Minibinder variants against a DUF3253 domain-containing protein

The target was a DUF3253 domain-containing protein from Alphaproteobacteria.

Target sequence: MEEKNEKSLDPIAEIILQTLERKVSVAPAEIARSLGEARRKAAEKPDAWRRFMNPVKQQMLFLAREGKIEIVRKGEVVDPEDFRGVVRMRLKVAD

Starting binder sequence: DYFDLQDYSYLEMVVFLNGGAEMVVVMKRNKDSADLTFTFPEGGKLKAKKQKAPKDLTLKELLKEIEKVLKKIGKKAISIEILEKERVNQ

Folding the sequences together gives this model.
């Protein structure tokens, strides 16, 4: 069973990959909002989902470094180690 | 209400397709052309098709190009959503 006993993915990384199975691209904020909505408590403020932005970005960087996704800005793949601005995630484009 | 594509140097849209698939369309306008990229799933992978269009590309013309690509891949559009846009004079 090839998949056993390997280091497991962080749950956020799994959510990113599962989302990209059905969407061509997704912004980190979309994942963060989804996490915030799933964990919303009655007393939480409407913007409490923002606390997930850094964990989502860290998993985005991890997946890009592993070669499992691409980070794109304005339609162009960016270097995971050196980029700025608003980005989206997608699976790698085959050529 | 009014959307004039010529006001924009960048447009990114998602086209929702029959069967639950998506296609992302990116338009980047430069001095010589409007560069189009169509990104869609095929055979379990993402594929990209790139085209050049006239720099004065209109929305109607863009929609016709989208329809041509969808016909080639055997899909129909259900709806379109704008993901990102930038005006030429921002």

All structures and binding outcomes here were computed rather than measured.

The first variant was E22I/K45R. Binder E22 had packed and formed a salt bridge with target K23 and hydrogen-bonded to the backbone of target V24, while binder K45 lay against target A94. As a result of the swaps, much predicted affinity was lost, and the starting design remained the incumbent. The variant could not be placed reliably on the target. Isoleucine can make neither of the glutamate's polar bonds, a plausible cause, though K45R may have contributed.

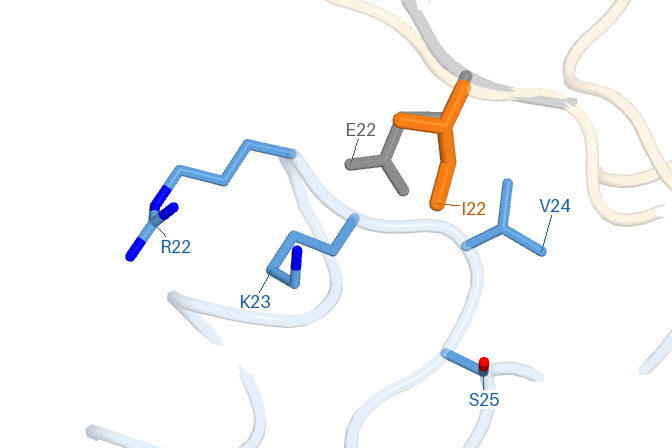
E22I laid onto the earlier design's pose near target R22, K23, V24 and S25, with the old side chain gray, the new one orange and target residues blue. Only one of the repeated predictions is pictured each time, with dashes for its possible hydrogen bonds; the text follows the consensus of the predictions, so the two can differ.

In F16N/T39L, binder F16 had made no lasting contact with the target, and T39 had rested on target V24. With these swaps, the binder likely ranked below the incumbent. N16 also stayed clear of the target, L39 only grazed target V24, R90 and V93, and binder K28 lost its packing and backbone hydrogen bond with target K74. Replacing a large hydrophobic residue with asparagine may have unsettled the binder's own fold.

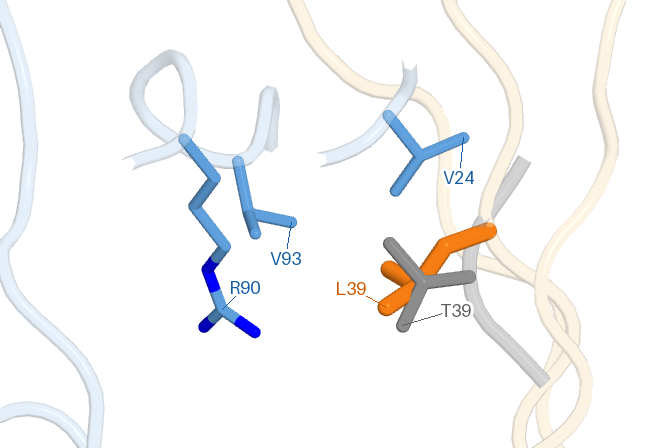
T39L with target V24, R90 and V93.

E22M/L83R replaced the glutamate paired with target K23 and a leucine that packed on target R88. Versus the incumbent, the variant was predicted to bind far more weakly. M22 lay against target K23 and V24 without the salt bridge or hydrogen bond. R83 hydrogen-bonded to target S25 and still touched R88, but put one positive charge beside another. Both the lost attraction and the added repulsion probably hurt.

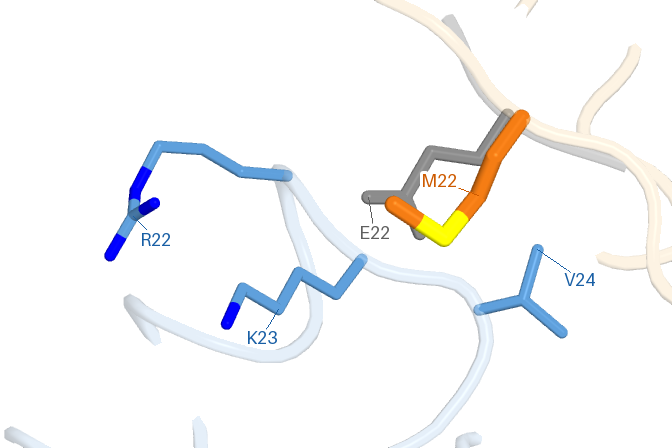
E22M with target R22, K23 and V24.

T39L/F40Y again changed the threonine on target V24, this time with a neighbor that had no consistent target contact. Predicted affinity was gained, and the variant became the incumbent. L39 packed on target R90, whose long aliphatic stem can suit a leucine, while Y40 made no firm contact. Binder E12 gained a hydrogen bond to target S25, and E84 packed and formed a salt bridge with target R88. The contrast with F16N/T39L suggested that the accompanying swap mattered, but did not show whether L39 or Y40 earned the gain.

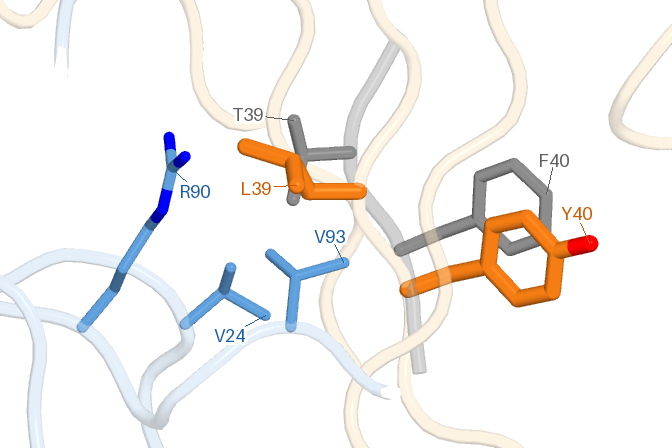
T39L and F40Y with target V24, R90 and V93.

L39M/L46Y changed the binder leucine on target R90 and another that packed on target V24, R90, L91 and V93 and shared a backbone hydrogen bond with A94. The variant likely ranked far below the incumbent. No dependable bound arrangement emerged. L46 had been fitted among several residues, so a larger, rigid ring may have lacked room, although the methionine's part was unknown.

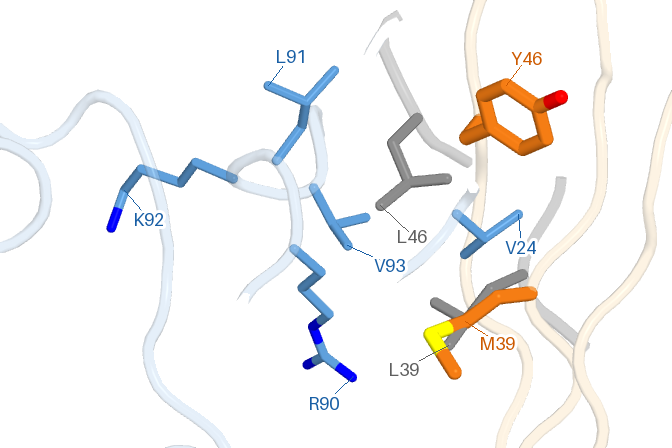
L46Y and L39M with target V24, R90, L91, K92 and V93.

In P41L/E84D, binder P41 had only brushed target V24, and E84 had been paired with target R88. The variant was predicted to bind more tightly and became the incumbent, carrying T39L/F40Y forward. L41 packed on target R22, K23 and V24, and binder Y10 gained a hydrogen bond to the backbone of target G75. The shorter D84 lost hold of R88. The binder's E12 bond to target S25 also went, as did the packing of L39 on target R90 and L46 on target V24. Leucine's greater reach was a plausible source of the gain, though the two swaps were not separated.

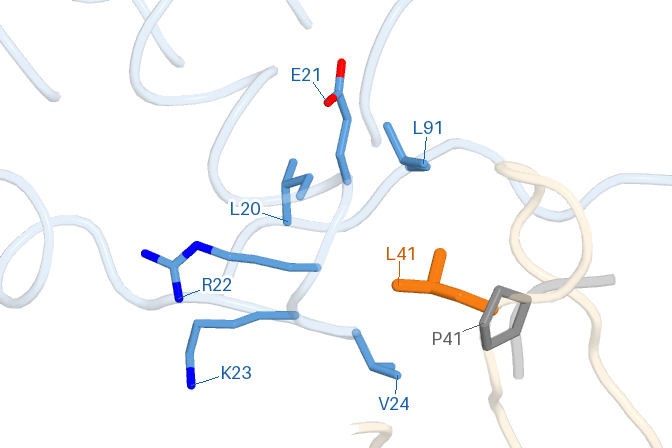
P41L with target L20, E21, R22, K23, V24 and L91.

K45E/L63K changed the binder lysine against target A94 and a helix leucine with no stable target contact. Predicted affinity was essentially neither gained nor lost, and the incumbent stayed. E45 packed on A94 as the lysine had, and K63 made no lasting contact. An alanine side chain offers no charge to pair with, which probably explained why the reversal at 45 was tolerated.

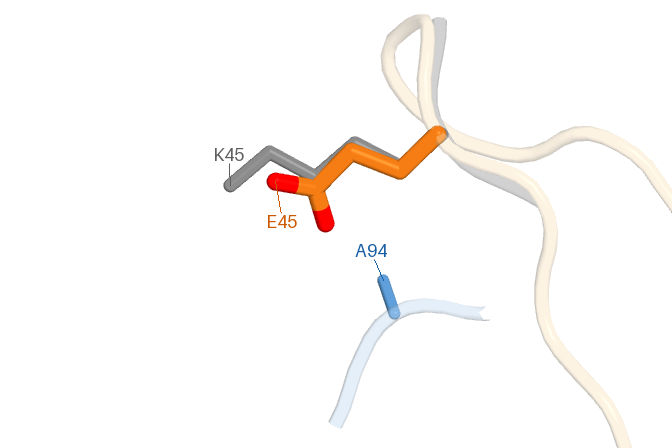
K45E with target A94.

E12T/E86Q removed two binder acids. E12 by then touched target S25 and R88 only lightly, while E86 formed a salt bridge with target K74. With these swaps, the binder likely ranked far below the incumbent. T12 had no regular contact, Q86 merely skimmed K74, and binder K28 lost its hydrogen bond to the K74 backbone. Taking two negative charges away from a positive patch probably weakened the attraction.

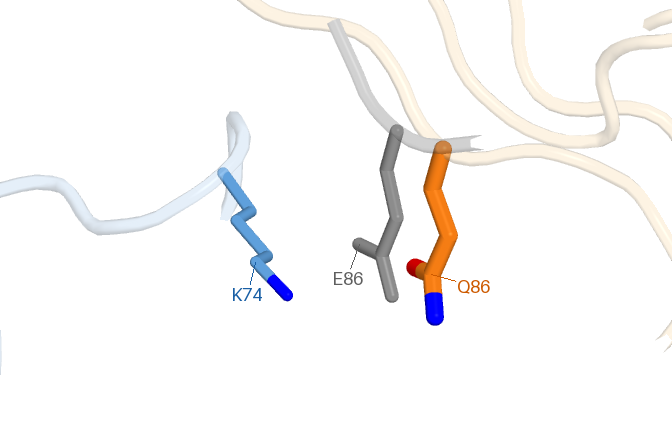
E86Q with target K74.

In L39H/L41I, binder L39 had been grazing target V24, R90 and V93, and L41 had lain against target R22, K23 and V24. The variant was expected to bind more weakly than the incumbent. H39 packed on target V24 and hydrogen-bonded to R90, and binder K28 and L46 gained packing on target E76 and V24, respectively. I41, however, made only glancing contact with target L20, E21, K23, V24 and L91. Isoleucine branches closer to the backbone than leucine, and its looser fit may have outweighed the additions.

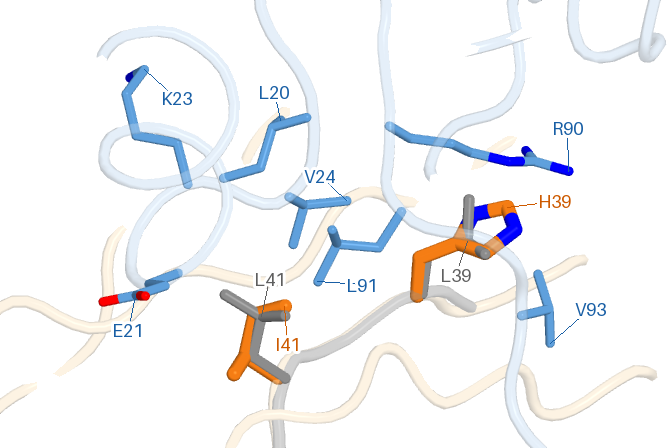
L41I and L39H with target L20, E21, K23, V24, R90, L91 and V93.

Y40W/L41N changed a binder tyrosine that brushed target V24 and the leucine spanning target R22 to V24. As a result, predicted affinity was lost. W40 touched V24 just as lightly, N41 traded the leucine's packing for a hydrogen bond to the backbone of target L20, and binder L39 regained target R90. One polar bond apparently did not replace the hydrophobic contact, though the tryptophan could also have carried a cost.

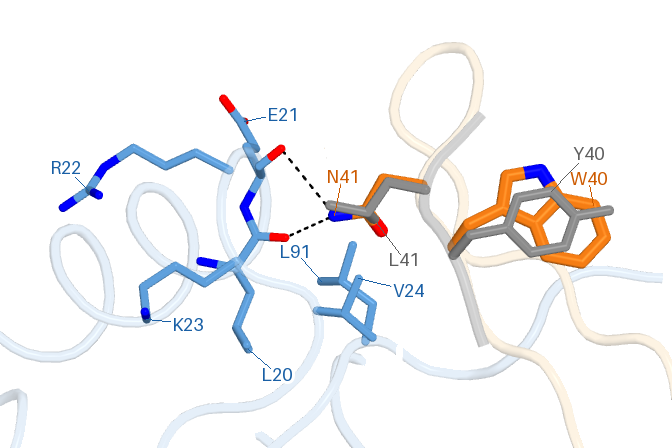
L41N and Y40W with target L20, E21, R22, K23, V24 and L91.

K45Q/E86R altered the binder residues that lay on target A94 and paired with target K74. The variant likely ranked below the incumbent. Q45 kept the A94 contact, while R86 packed on K74 with like charges close together. Since position 45 had already accepted glutamate, turning the salt bridge into a repulsion was the likelier cause.

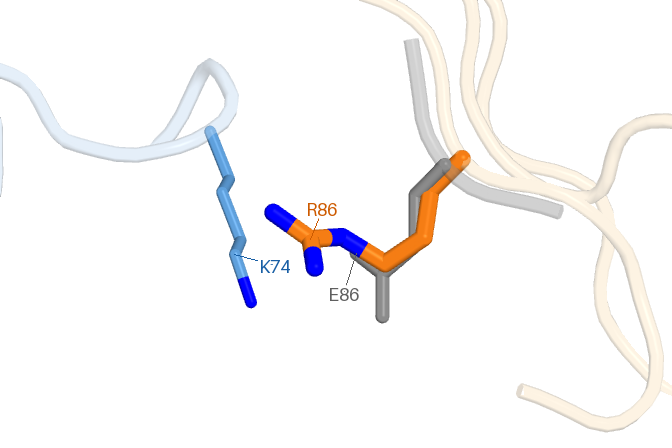
E86R with target K74.

E12W/E86R replaced the glutamate lightly touching target S25 and R88 along with the one bridging to target K74. Versus the incumbent, the variant was predicted to bind far more weakly. Its position on the target was left uncertain. E86R had accompanied a smaller drop in the previous variant, suggesting that a bulky, uncharged residue at binder position 12 added a penalty of its own.

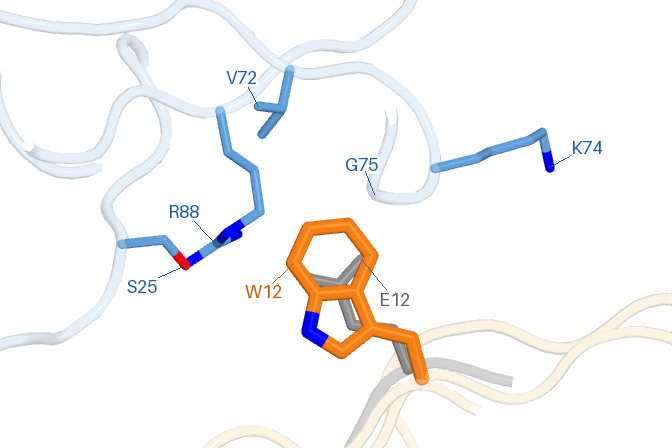
E12W with target S25, V72, K74, G75 and R88.

In Y10Q/E22Y, binder Y10 had packed on target K74 and bonded to the G75 backbone, while E22 held target K23 and the V24 backbone. The swaps brought a large loss of predicted affinity. Modelling gave no trustworthy complex to inspect. Removing the ring at one end of the interface and the charge at the other may have loosened two anchors at once.

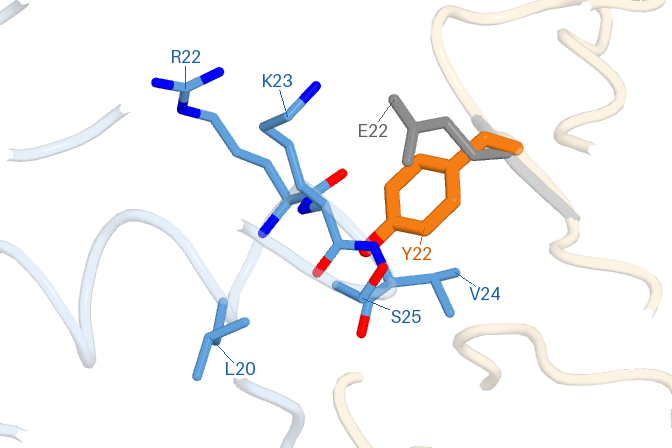
E22Y laid onto the earlier design's pose near target L20, R22, K23, V24 and S25.

Y10K/L39E put charges in place of the tyrosine on target K74 and G75 and the leucine skimming target V24, R90 and V93. The binder likely ranked far below the incumbent. K10 formed a salt bridge with target E76 and E39 one with target R90, while binder V26 and D84 gained packing on target G75 and K74, respectively. But the tyrosine's contacts were gone, as was the binder K28 bond to the K74 backbone. Exposed salt bridges compete with water, and these probably could not repay the lost packing and hydrogen bonds.

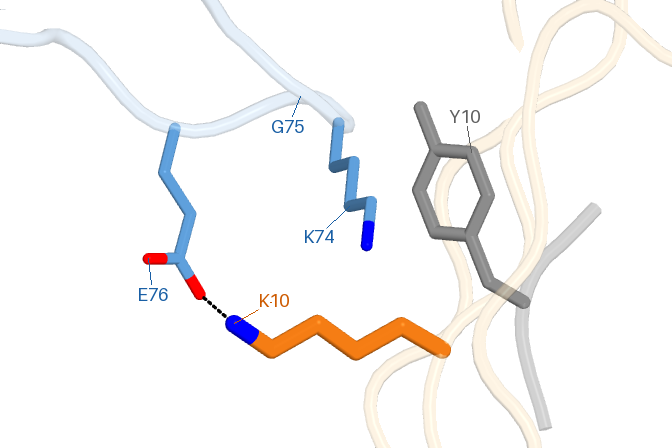
Y10K with target K74, G75 and E76.

E22K/L41W changed two binder residues that both touched target K23, the glutamate through a salt bridge and the leucine through packing that extended to target R22 and V24. The variant was predicted to bind far more weakly than the incumbent. No clear binding mode was found. A lysine would be expected to repel K23, and tryptophan may have crowded the same loop.

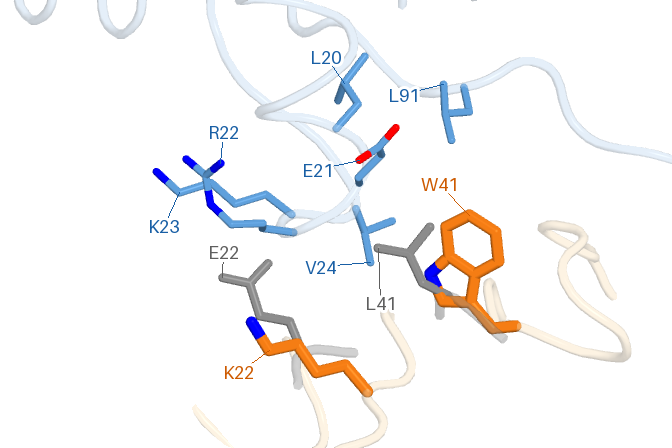
L41W and E22K with target L20, E21, R22, K23, V24 and L91.

V24M/L46W enlarged binder V24, which rested on the target's own V24, and binder L46, which lay on target R90, L91 and V93 with a backbone bond to A94. Much predicted affinity was lost. The variant had no well-defined placement on the target. Together with L39M/L46Y, this suggested little room for an aromatic ring at 46, though the longer methionine might also have interfered.

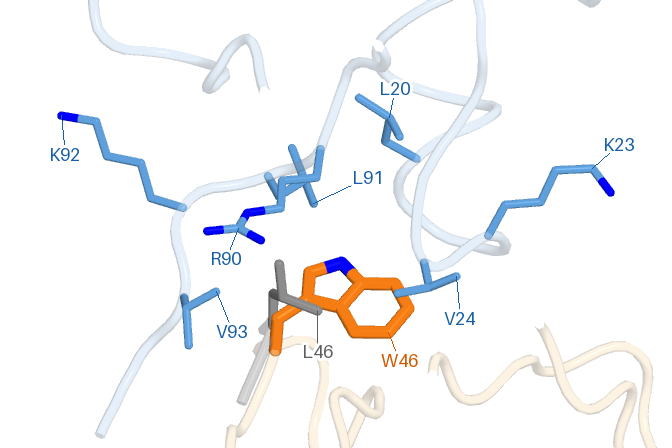
L46W with target L20, K23, V24, R90, L91, K92 and V93.

In E12R/K28R, binder E12 had sat at the edge of target S25 and R88, and K28 had bonded to the target K74 backbone and formed a salt bridge with E76. The variant likely ranked far below the incumbent. R28 kept both bonds and added packing on K74 and E76, but R12 pressed its positive charge against target R88. Binder E22 and L39 gained packing on target V24, while E22 lost target K23 and Y10 lost its bond to target G75. Repulsion at position 12 was the more plausible cause, perhaps by shifting the whole binder.

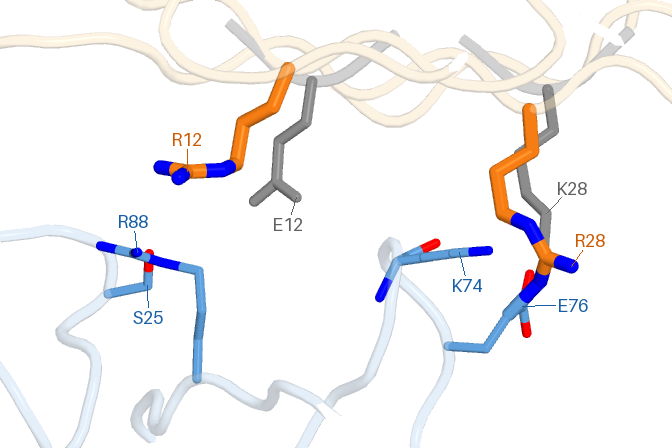
K28R and E12R with target S25, K74, E76 and R88.

The best design overall was T39L/F40Y/P41L/E84D, which was predicted to bind far better than the start and had a confidently modelled interface.

Final binder sequence: DYFDLQDYSYLEMVVFLNGGAEMVVVMKRNKDSADLTFLYLEGGKLKAKKQKAPKDLTLKELLKEIEKVLKKIGKKAISIEILDKERVNQ

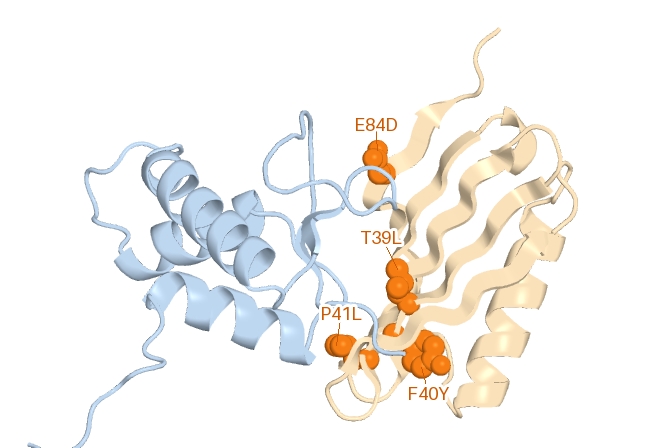
The final complex, with the target pale blue, the binder pale orange and side chains that differ from the start as orange spheres.

The predictions favored a binder that met this target's basic residues with acids and its loops with closely fitting side chains, although swaps always came in pairs and single-position preferences remained inferences. Around target R22 to V24, they favored glutamate at binder position 22 for the K23 salt bridge and V24 backbone bond, valine at 24 and leucine at 41. Along target R90 to A94, they favored leucine at 46, with binder K45 and K47 on A94 and A48 on V93. Position 45 tolerated either charge. At target K74 to E76, they favored binder Y10 for packing and a backbone bond, K28 for the K74 backbone and E76, and E86 for the K74 charge.

The modelled results also favored keeping binder L39 and Y40, and E12 near target R88, despite their light contacts. They weighed against positive charges facing target K23, K74 or R88, aromatic rings at binder positions 12, 22, 41 or 46, and giving up established packing for a new hydrogen bond or salt bridge.